Interviewer: Which surface does the binder cover?

Designer: A patch of strands and loops, edged by charged helical residues, on a CHRD domain-containing protein from Spirosomataceae. Read every effect on binding here as a prediction from computed structures, with nothing measured.

Interviewer: The target sequence is: MKNLLTLAVLLVGLTFASCKKDEVASSDVAFMAMLSGSEEVPAVTTTATGMFDGVYNKDTKILTYTITYSGITPTAWHIHKAAKGATGGVIFPLGTTFSSPFKSATVALTAEQETDLMAGNYYVNIHSAKSASGEIRGQLLKQ

The starting nanobody, numbered sequentially rather than by an antibody scheme, is: QVQLQESGGGLVQAGGSLRLSCAASGNTSSINFIGWYRQAPGKEREFVAAIYKDGGTEYADSVKGRFTISRDNAKNTVYLQMNSLKPEDTAVYYCASDDTGYWGQGTQVTVSS

In silico complex, binder last:
């Protein structure tokens, strides 16, 4: 029982202990949204995809991000507040320049907005002429 | 670090107009946008309008057609022209950018019926 498991635990334990200890001190928190038409409300049939990769700094309260997308011509994009399957108002604009990759940042979040971000209560939405209310969407989730 | 200061709030009757100012100081070369947010008592802070480095603008649906955001680069100042004001526009208005790590005190706008 311990021959292979002990060797694997020792090797894995050595690497895990070293990496885990070094990573605990970061003030940055990673977030990601995987954008698809099936996540829209109501669902949208599309082959378009996208990803929002964010890093939230707990000291500055700023979310810095990269957006990538394919198969869509954006007309608008925003971060909204709502649970999965619901719709809500714009919390953060993402700008009027549509490129992939696109890198930018939010304004500083309030304490209430930080709570909502950490709880997964925000979603990213990309609009197009094909679907004015949104073509691809995903919840912004802590990694 | 950029510093932003709001001004221009006040009391105005419904249907009236008011112009808010957001004066920027420090090195503004790294900021990509300046935006206006507002918070009414007992409500969450909400997006109002933004102006981007390329001159693009965005507006919340509730203010579209009534509010206009603009920039005077010579004065390092962003303006929010608020027309056709309604009692539901009553709030503290804040400006912010992607470079500031804090919120100012804001400027109070009160719209009486």
């Amino acid at each position: 029982m311990k021959n292979l498991l002990t060797l694997a635990v020792l090797l894995v334990g050595l690497t895990f202990a070293s990496c885990k200890k070094d990573e605990v001190a970061s003030s940055d928190v990673a977030f990601m949204a995987m954008l698809s038409g099936s996540e829209e409300v109501p669902a949208v049939t599309t082959t378009a995809t996208g990803m929002f990769d964010g890093v939230y700094n707990k000291d500055t309260k700023i979310l810095t991000y990269t957006i990538t997308y394919s198969g869509i011509t954006p007309t608008a994009w925003h971060i909204h507040k709502a649970a999965k399957g619901a719709t809500g108002g714009v919390i953060f604009p993402l700008g009027t320049t549509f490129s992939s990759p696109f890198k930018s940042a939010t304004v500083a979040l309030t304490a209430e907005q930080e709570t909502d971000l950490m709880a997964g209560n925000y979603y990213v939405n990309i609009h197009s002429a094909k679907s004015a209310s949104g073509e691809i969407r995903g919840q912004l989730l802590k990694q | 670090q950029v510093q932003l200061q709001e001004s221009g709030g006040g009391l105005v009757q419904a249907g009236g107009s008011l112009r808010l100012s957001c004066a920027a100081s420090g090195n503004t070369s790294s900021i990509n946008f300046i935006g206006w947010y507002r918070q009414a008592p007992g409500k969450e802070r909400e997006f109002v309008a933004a102006i981007y480095k390329d001159g693009g603008t965005e507006y919340a649906d509730s203010v579209k057609g009534r509010f206009t955001i603009s920039r005077d680069n010579a004065k390092n100042t962003v303006y929010l022209q608020m027309n056709s004001l309604k009692p539901e526009d009553t709030a503290v208005y804040y400006c912010a950018s992607d470079d500031t790590g804090y919120w100012g005190q804001g400027t109070q706008v009160t719209v009486s019926s």

What holds them together?

Designer: In the model, the binder's framework residues Tyr37, Phe47 and Trp103 rest on the target's Val107, Pro93 and Ala108. CDR2 hydrogen-bonds to the target's His78, Gly95 and Thr97. Each round alters the working design, the best so far.

Interviewer: Round one changes the binder's Phe33 to Asp, in CDR1. What happens?

Designer: It is predicted to be strongly deleterious. The ring lay against the target's Thr106 and Val107, and with Asp no reliable pose emerges. A charge probably suits that largely nonpolar spot poorly.

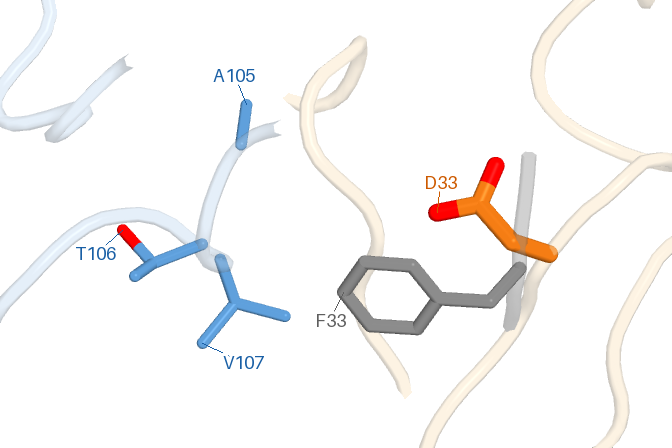
Phe33 to Asp, overlaid on the earlier pose near Ala105, Thr106 and Val107, with the old side chain gray, the new orange and target residues blue. Dashes in these pictures mark polar contacts in a single prediction; the description keeps to bonds found in a majority of the models.

Interviewer: What about Gly101 to Pro and Tyr102 to Thr, in CDR3?

Designer: The pair is predicted to be beneficial and enters the working design. Gly101 only grazed the target's Thr60 and Ala108, whereas Pro packs against Thr60. Thr102 loses tyrosine's faint touch on Ala108. Proline may also stiffen the loop, but the two effects can't be separated.

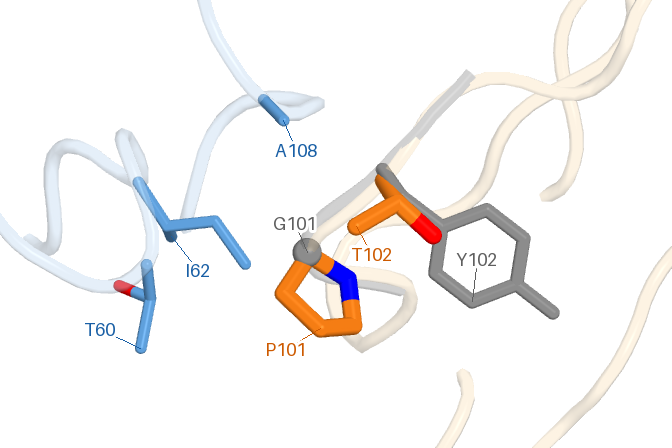
Gly101 to Pro and Tyr102 to Thr, with target Thr60, Ile62 and Ala108.

Interviewer: Next come Ser29 to Phe, Phe33 to Val, Glu58 to Asp and Thr100 to Ser.

Designer: Together they are predicted to be beneficial, and all are kept. In CDR2, the shorter Asp58 retains the hydrogen bond to the target's His78, trading contacts with Gly95 and Thr96 for Pro93. Val33 merely brushes Ala105, Ser100 brushes Ala108, and position 29 still has no stable contact. The binder's Phe47 and Tyr52 gain packing on target Val90 and Pro93, respectively. No single change can take the credit, though position 33 evidently can do without a ring.

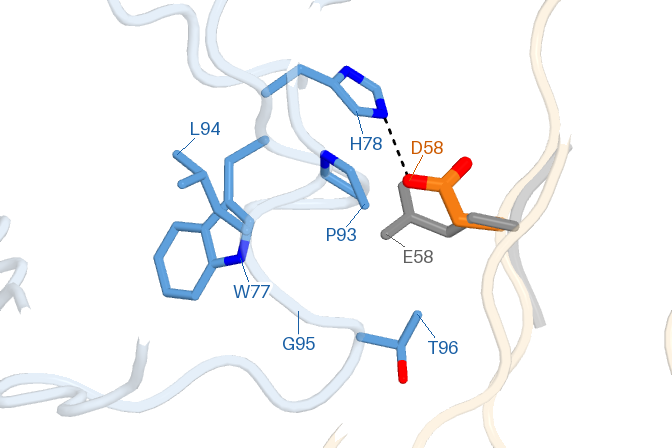
Glu58 to Asp, with target His78, Pro93, Gly95 and Thr96.

Interviewer: And Asp54 to Gly, Gly56 to Leu, Ala96 to Phe and Pro101 to Asn?

Designer: That set is predicted to be highly deleterious, leaving no dependable pose. Asp54 hydrogen-bonded to the target's Thr97, Gly56 skimmed Thr96, Ala96 sat on Val107 and Pro101 on Thr60. Lost contacts or added bulk could each be responsible.

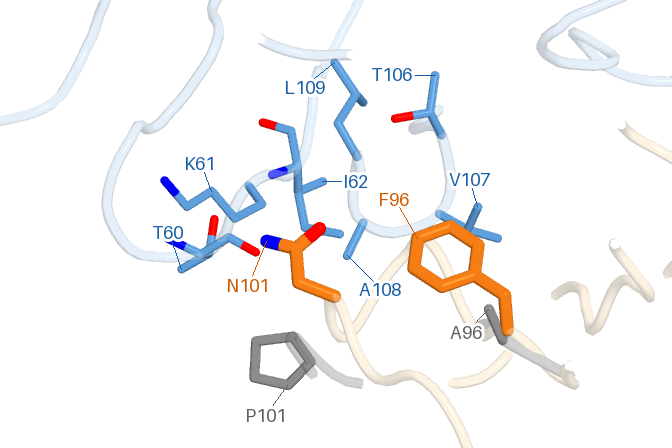
Pro101 to Asn and Ala96 to Phe, overlaid on the earlier pose near target Thr60, Val107 and Ala108.

Interviewer: How does Tyr52 to Gly fare, in CDR2?

Designer: A strongly deleterious effect is predicted. Tyrosine covered the target's Pro93, Gly95 and Thr96 and hydrogen-bonded to the Gly95 backbone; glycine scarcely reaches Thr96. The binder's Ala50 picks up Pro93, but Asp58 and Pro101 lose their packing. The ring appears to anchor this loop.

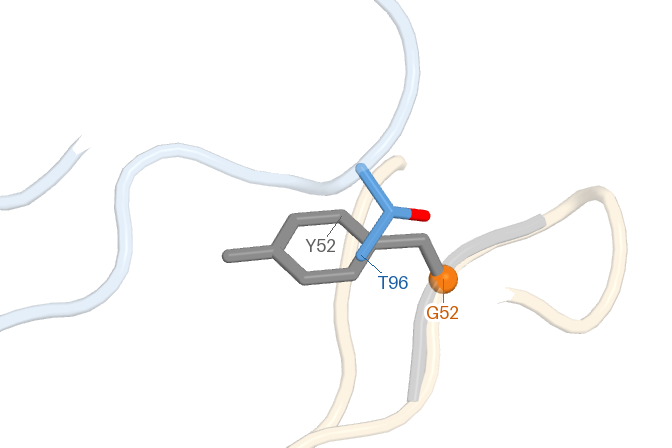
Tyr52 to Gly near target Thr96, with the old binder overlaid on the new pose.

Interviewer: What of Asp99 to Ser, in CDR3?

Designer: This is predicted to be beneficial, and it joins the working design. Neither residue holds a stable contact with the target, so the effect is probably indirect. The binder's Tyr37 and Tyr52 gain hydrogen bonds to the backbone of target Ile91 and Pro93, respectively, while Trp103 comes off Val107.

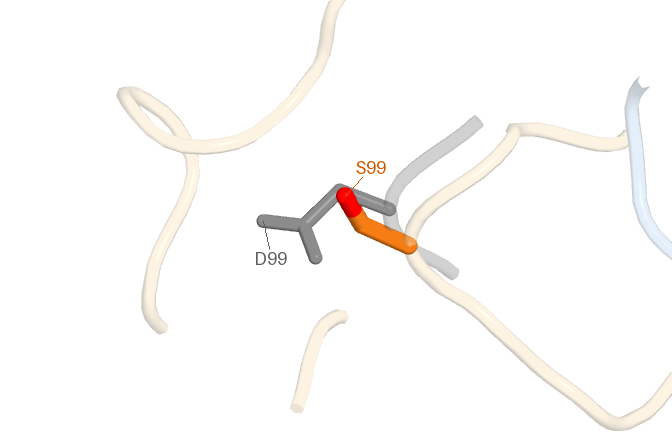
Asp99 to Ser, with no target residue near enough to draw.

Interviewer: Now Gly56 to Ser, Asp58 to Glu, Ser97 to Thr and Ser100 to Glu.

Designer: The combination is predicted to be severely deleterious, with no trustworthy pose. Asp58 bonded to the target's His78, and Ser97 paired backbone to backbone with Ala108; the other two made only glancing contacts. Earlier designs accommodated Glu58, so the cause is unclear.

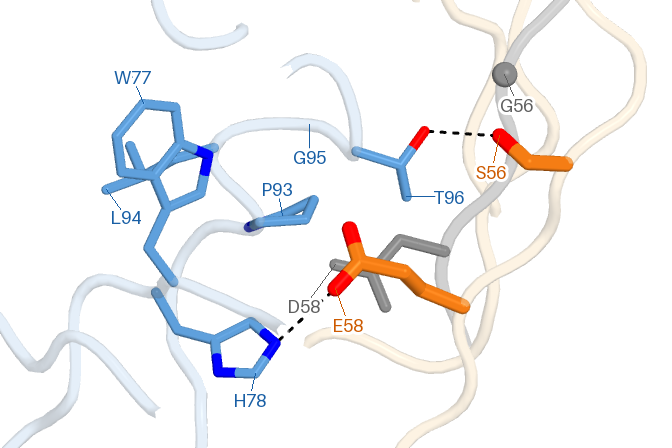
Asp58 to Glu and Gly56 to Ser, with target His78, Pro93, Gly95 and Thr96.

Interviewer: Suppose Pro101 goes to Asp on its own?

Designer: The prediction is sharply deleterious. Proline's packing on the target's Thr60 gives way to a different pose, where the Asp101 backbone hydrogen-bonds to target Asn57. Proline's rigid, nonpolar ring may help hold the earlier arrangement.

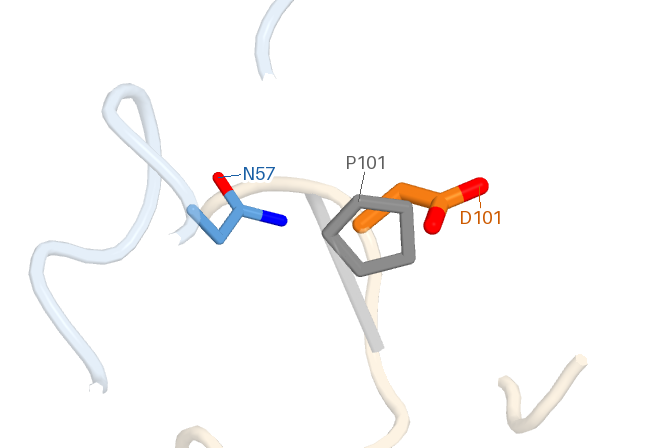
Pro101 to Asp near target Asn57, with the old binder overlaid on the new pose.

Interviewer: And Ser97 to Leu, in CDR3?

Designer: It is predicted to be strongly deleterious. The backbone bond to the target's Ala108 goes, and leucine only grazes Val107. As the pose shifts, the binder's Trp103 regains Val107, but Tyr37, Tyr52 and Asp54 lose hydrogen bonds. A larger side chain plausibly keeps the backbones apart.

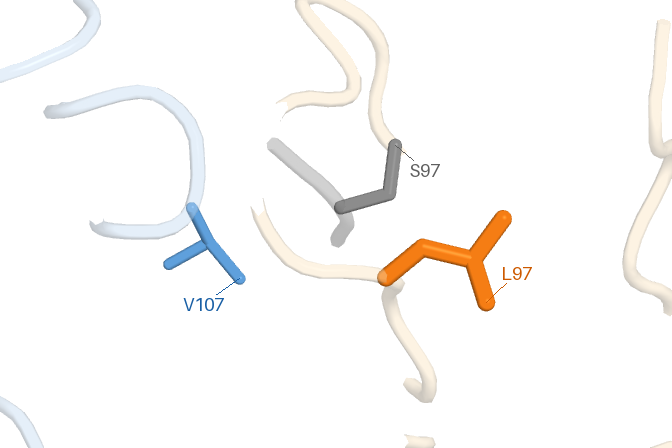
Ser97 to Leu, with target Val107.

Interviewer: What does Asp58 to Asn do?

Designer: It is predicted to be neutral, and the working design keeps Asp. The pose differs, though: instead of meeting the target's His78 and Pro93, Asn58 packs against and hydrogen-bonds to Thr47 and Ser70. The tie therefore doesn't show that an amide can do the acid's job at His78.

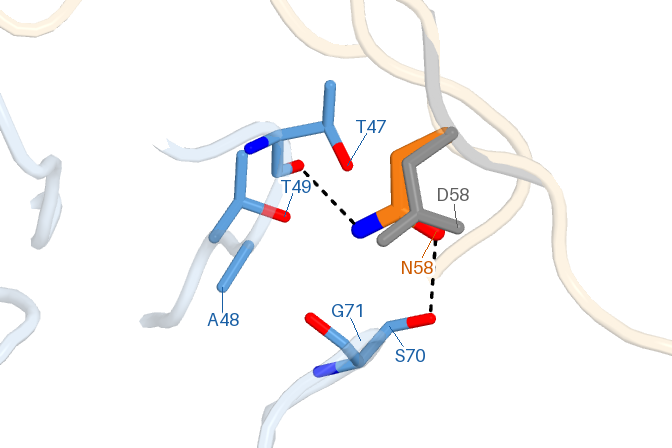
Asp58 to Asn near target Thr47 and Ser70, with the old binder overlaid on the new pose.

Interviewer: Then Asp58 to Glu with Asp98 to Leu?

Designer: These are predicted to be very deleterious, and no convincing pose forms. Asp58 engaged the target's His78 and Pro93, while Asp98, in CDR3, lightly touched Ile62 and Ala105 through Val107. Leucine might seem suited to those neighbors, but the pairing hides its individual effect.

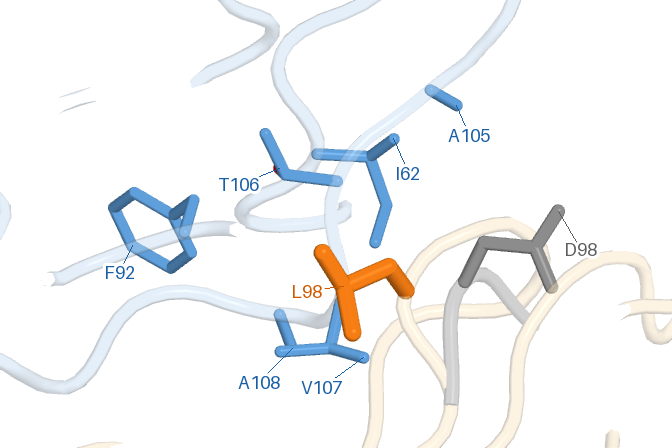
Asp98 to Leu, overlaid on the earlier pose near target Ile62, Ala105, Thr106 and Val107.

Interviewer: How about Gly35 to Tyr, in CDR1, with Asp54 to Arg?

Designer: The predicted effect is heavily deleterious, without a reliable pose. Gly35 sat just beside the target's Val107, where a ring may not fit. Arginine reverses the charge of the residue that bonded to target Thr97. Either could matter.

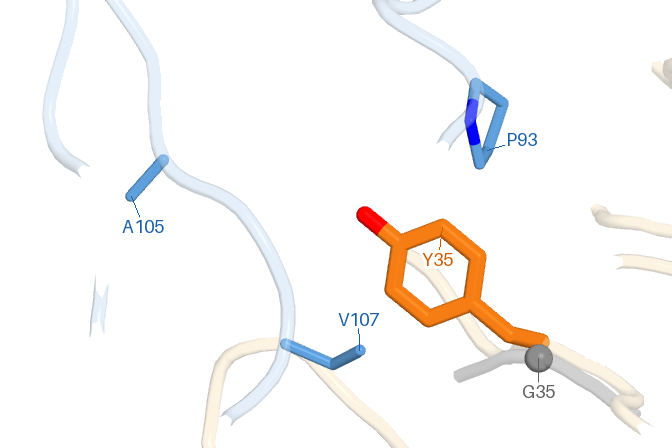
Gly35 to Tyr, with target Pro93, Ala105 and Val107.

Interviewer: Take Asp54 to Tyr, Asp58 to Gly, Ser97 to Pro and Pro101 to Trp.

Designer: Collectively they are predicted to be strongly deleterious, and the model finds no firm placement. The old residues contacted the target's Thr97, His78, Ala108 and Thr60, respectively. Proline lacks a backbone hydrogen to donate, which could disrupt pairing with Ala108, but the blame can't be assigned.

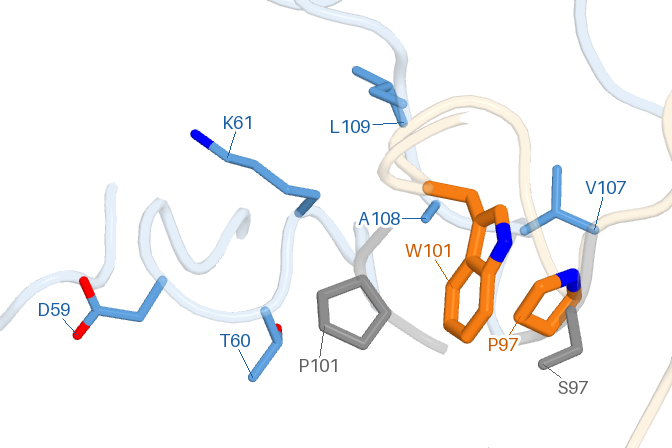
Pro101 to Trp and Ser97 to Pro, overlaid on the earlier pose near target Thr60, Val107 and Ala108.

Interviewer: What follows from Gly56 to Tyr and Ser97 to Ile?

Designer: A markedly deleterious result is predicted, with no credible pose. Both add bulk, one beside the target's Thr96 and the other at the backbone bond to Ala108. Crowding at 97 would agree with the leucine round, though Tyr56 may contribute.

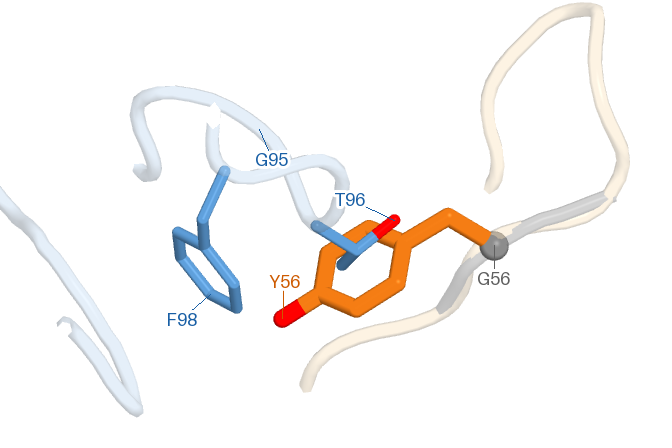
Gly56 to Tyr, overlaid on the earlier pose near target Gly95, Thr96 and Phe98.

Interviewer: And Asp98 to Ala alone?

Designer: That is predicted to be strongly deleterious; no dependable pose remains. Asp98 only brushed the target's Ile62 and Ala105 through Val107, so its contacts don't explain the loss. It might support the shape of CDR3.

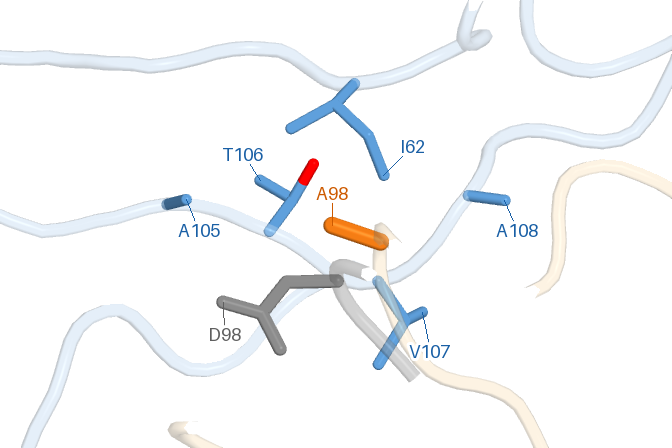
Asp98 to Ala, overlaid on the earlier pose near target Ile62, Ala105, Thr106 and Val107.

Interviewer: What about Ser97 to Asp with Pro101 to Ser?

Designer: The two are predicted to be severely deleterious, giving no reliable pose. They put a charge at the backbone pairing with the target's Ala108 and remove the ring from Thr60. Their shares are unknown.

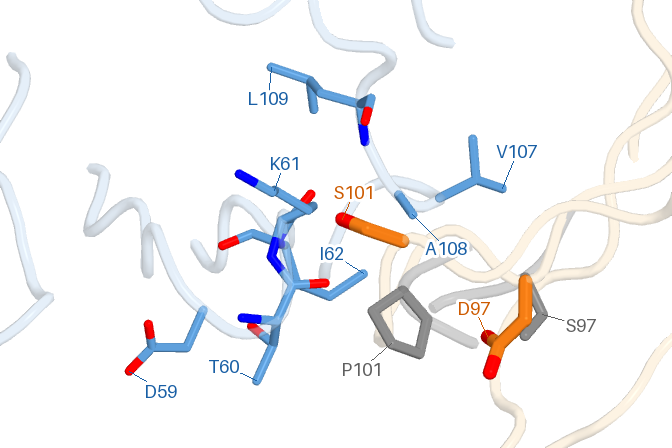
Pro101 to Ser and Ser97 to Asp, overlaid on the earlier pose near target Thr60, Val107 and Ala108.

Interviewer: Which design comes out best?

Designer: The one from round six, predicted to be far better than the start, with a confidently modeled interface. It carries Phe29, Val33, Asp58, Ser99, Ser100, Pro101 and Thr102.

Its sequence is: QVQLQESGGGLVQAGGSLRLSCAASGNTFSINVIGWYRQAPGKEREFVAAIYKDGGTDYADSVKGRFTISRDNAKNTVYLQMNSLKPEDTAVYYCASDSSPTWGQGTQVTVSS

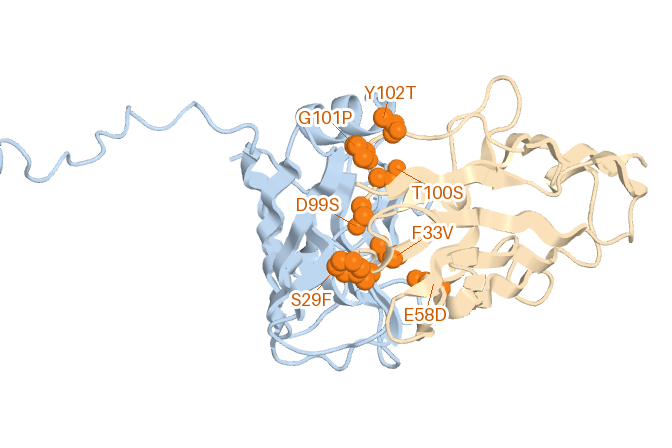
The final complex, target pale blue and binder pale orange, with side chains that differ from the start as orange spheres.

Interviewer: So what does this target want from a binder?

Designer: The predictions favor aromatic cover and bonds to its backbone. That means Tyr52 along the target's Pro93 to Thr96 loop, with framework Phe47 on Val90 and Pro93, Tyr37 at Ile91 and Val107, and Trp103 at Ala108 and Thr110. The binder's Asp54 and Asp58 supply short hydrogen-bonding side chains for the target's Thr97 and His78, and its Glu44 forms a salt bridge with Lys81, although Asp54 and these framework residues are never varied alone.

In CDR3, the predictions favor a small Ser97 beside the target's Ala108, Pro101 against Thr60, Asp at 98 and Ser over Asp at 99. They argue against Asp at binder positions 33 and 101, stripping the side chain from Tyr52, trimming Asp98 and adding bulk at 97.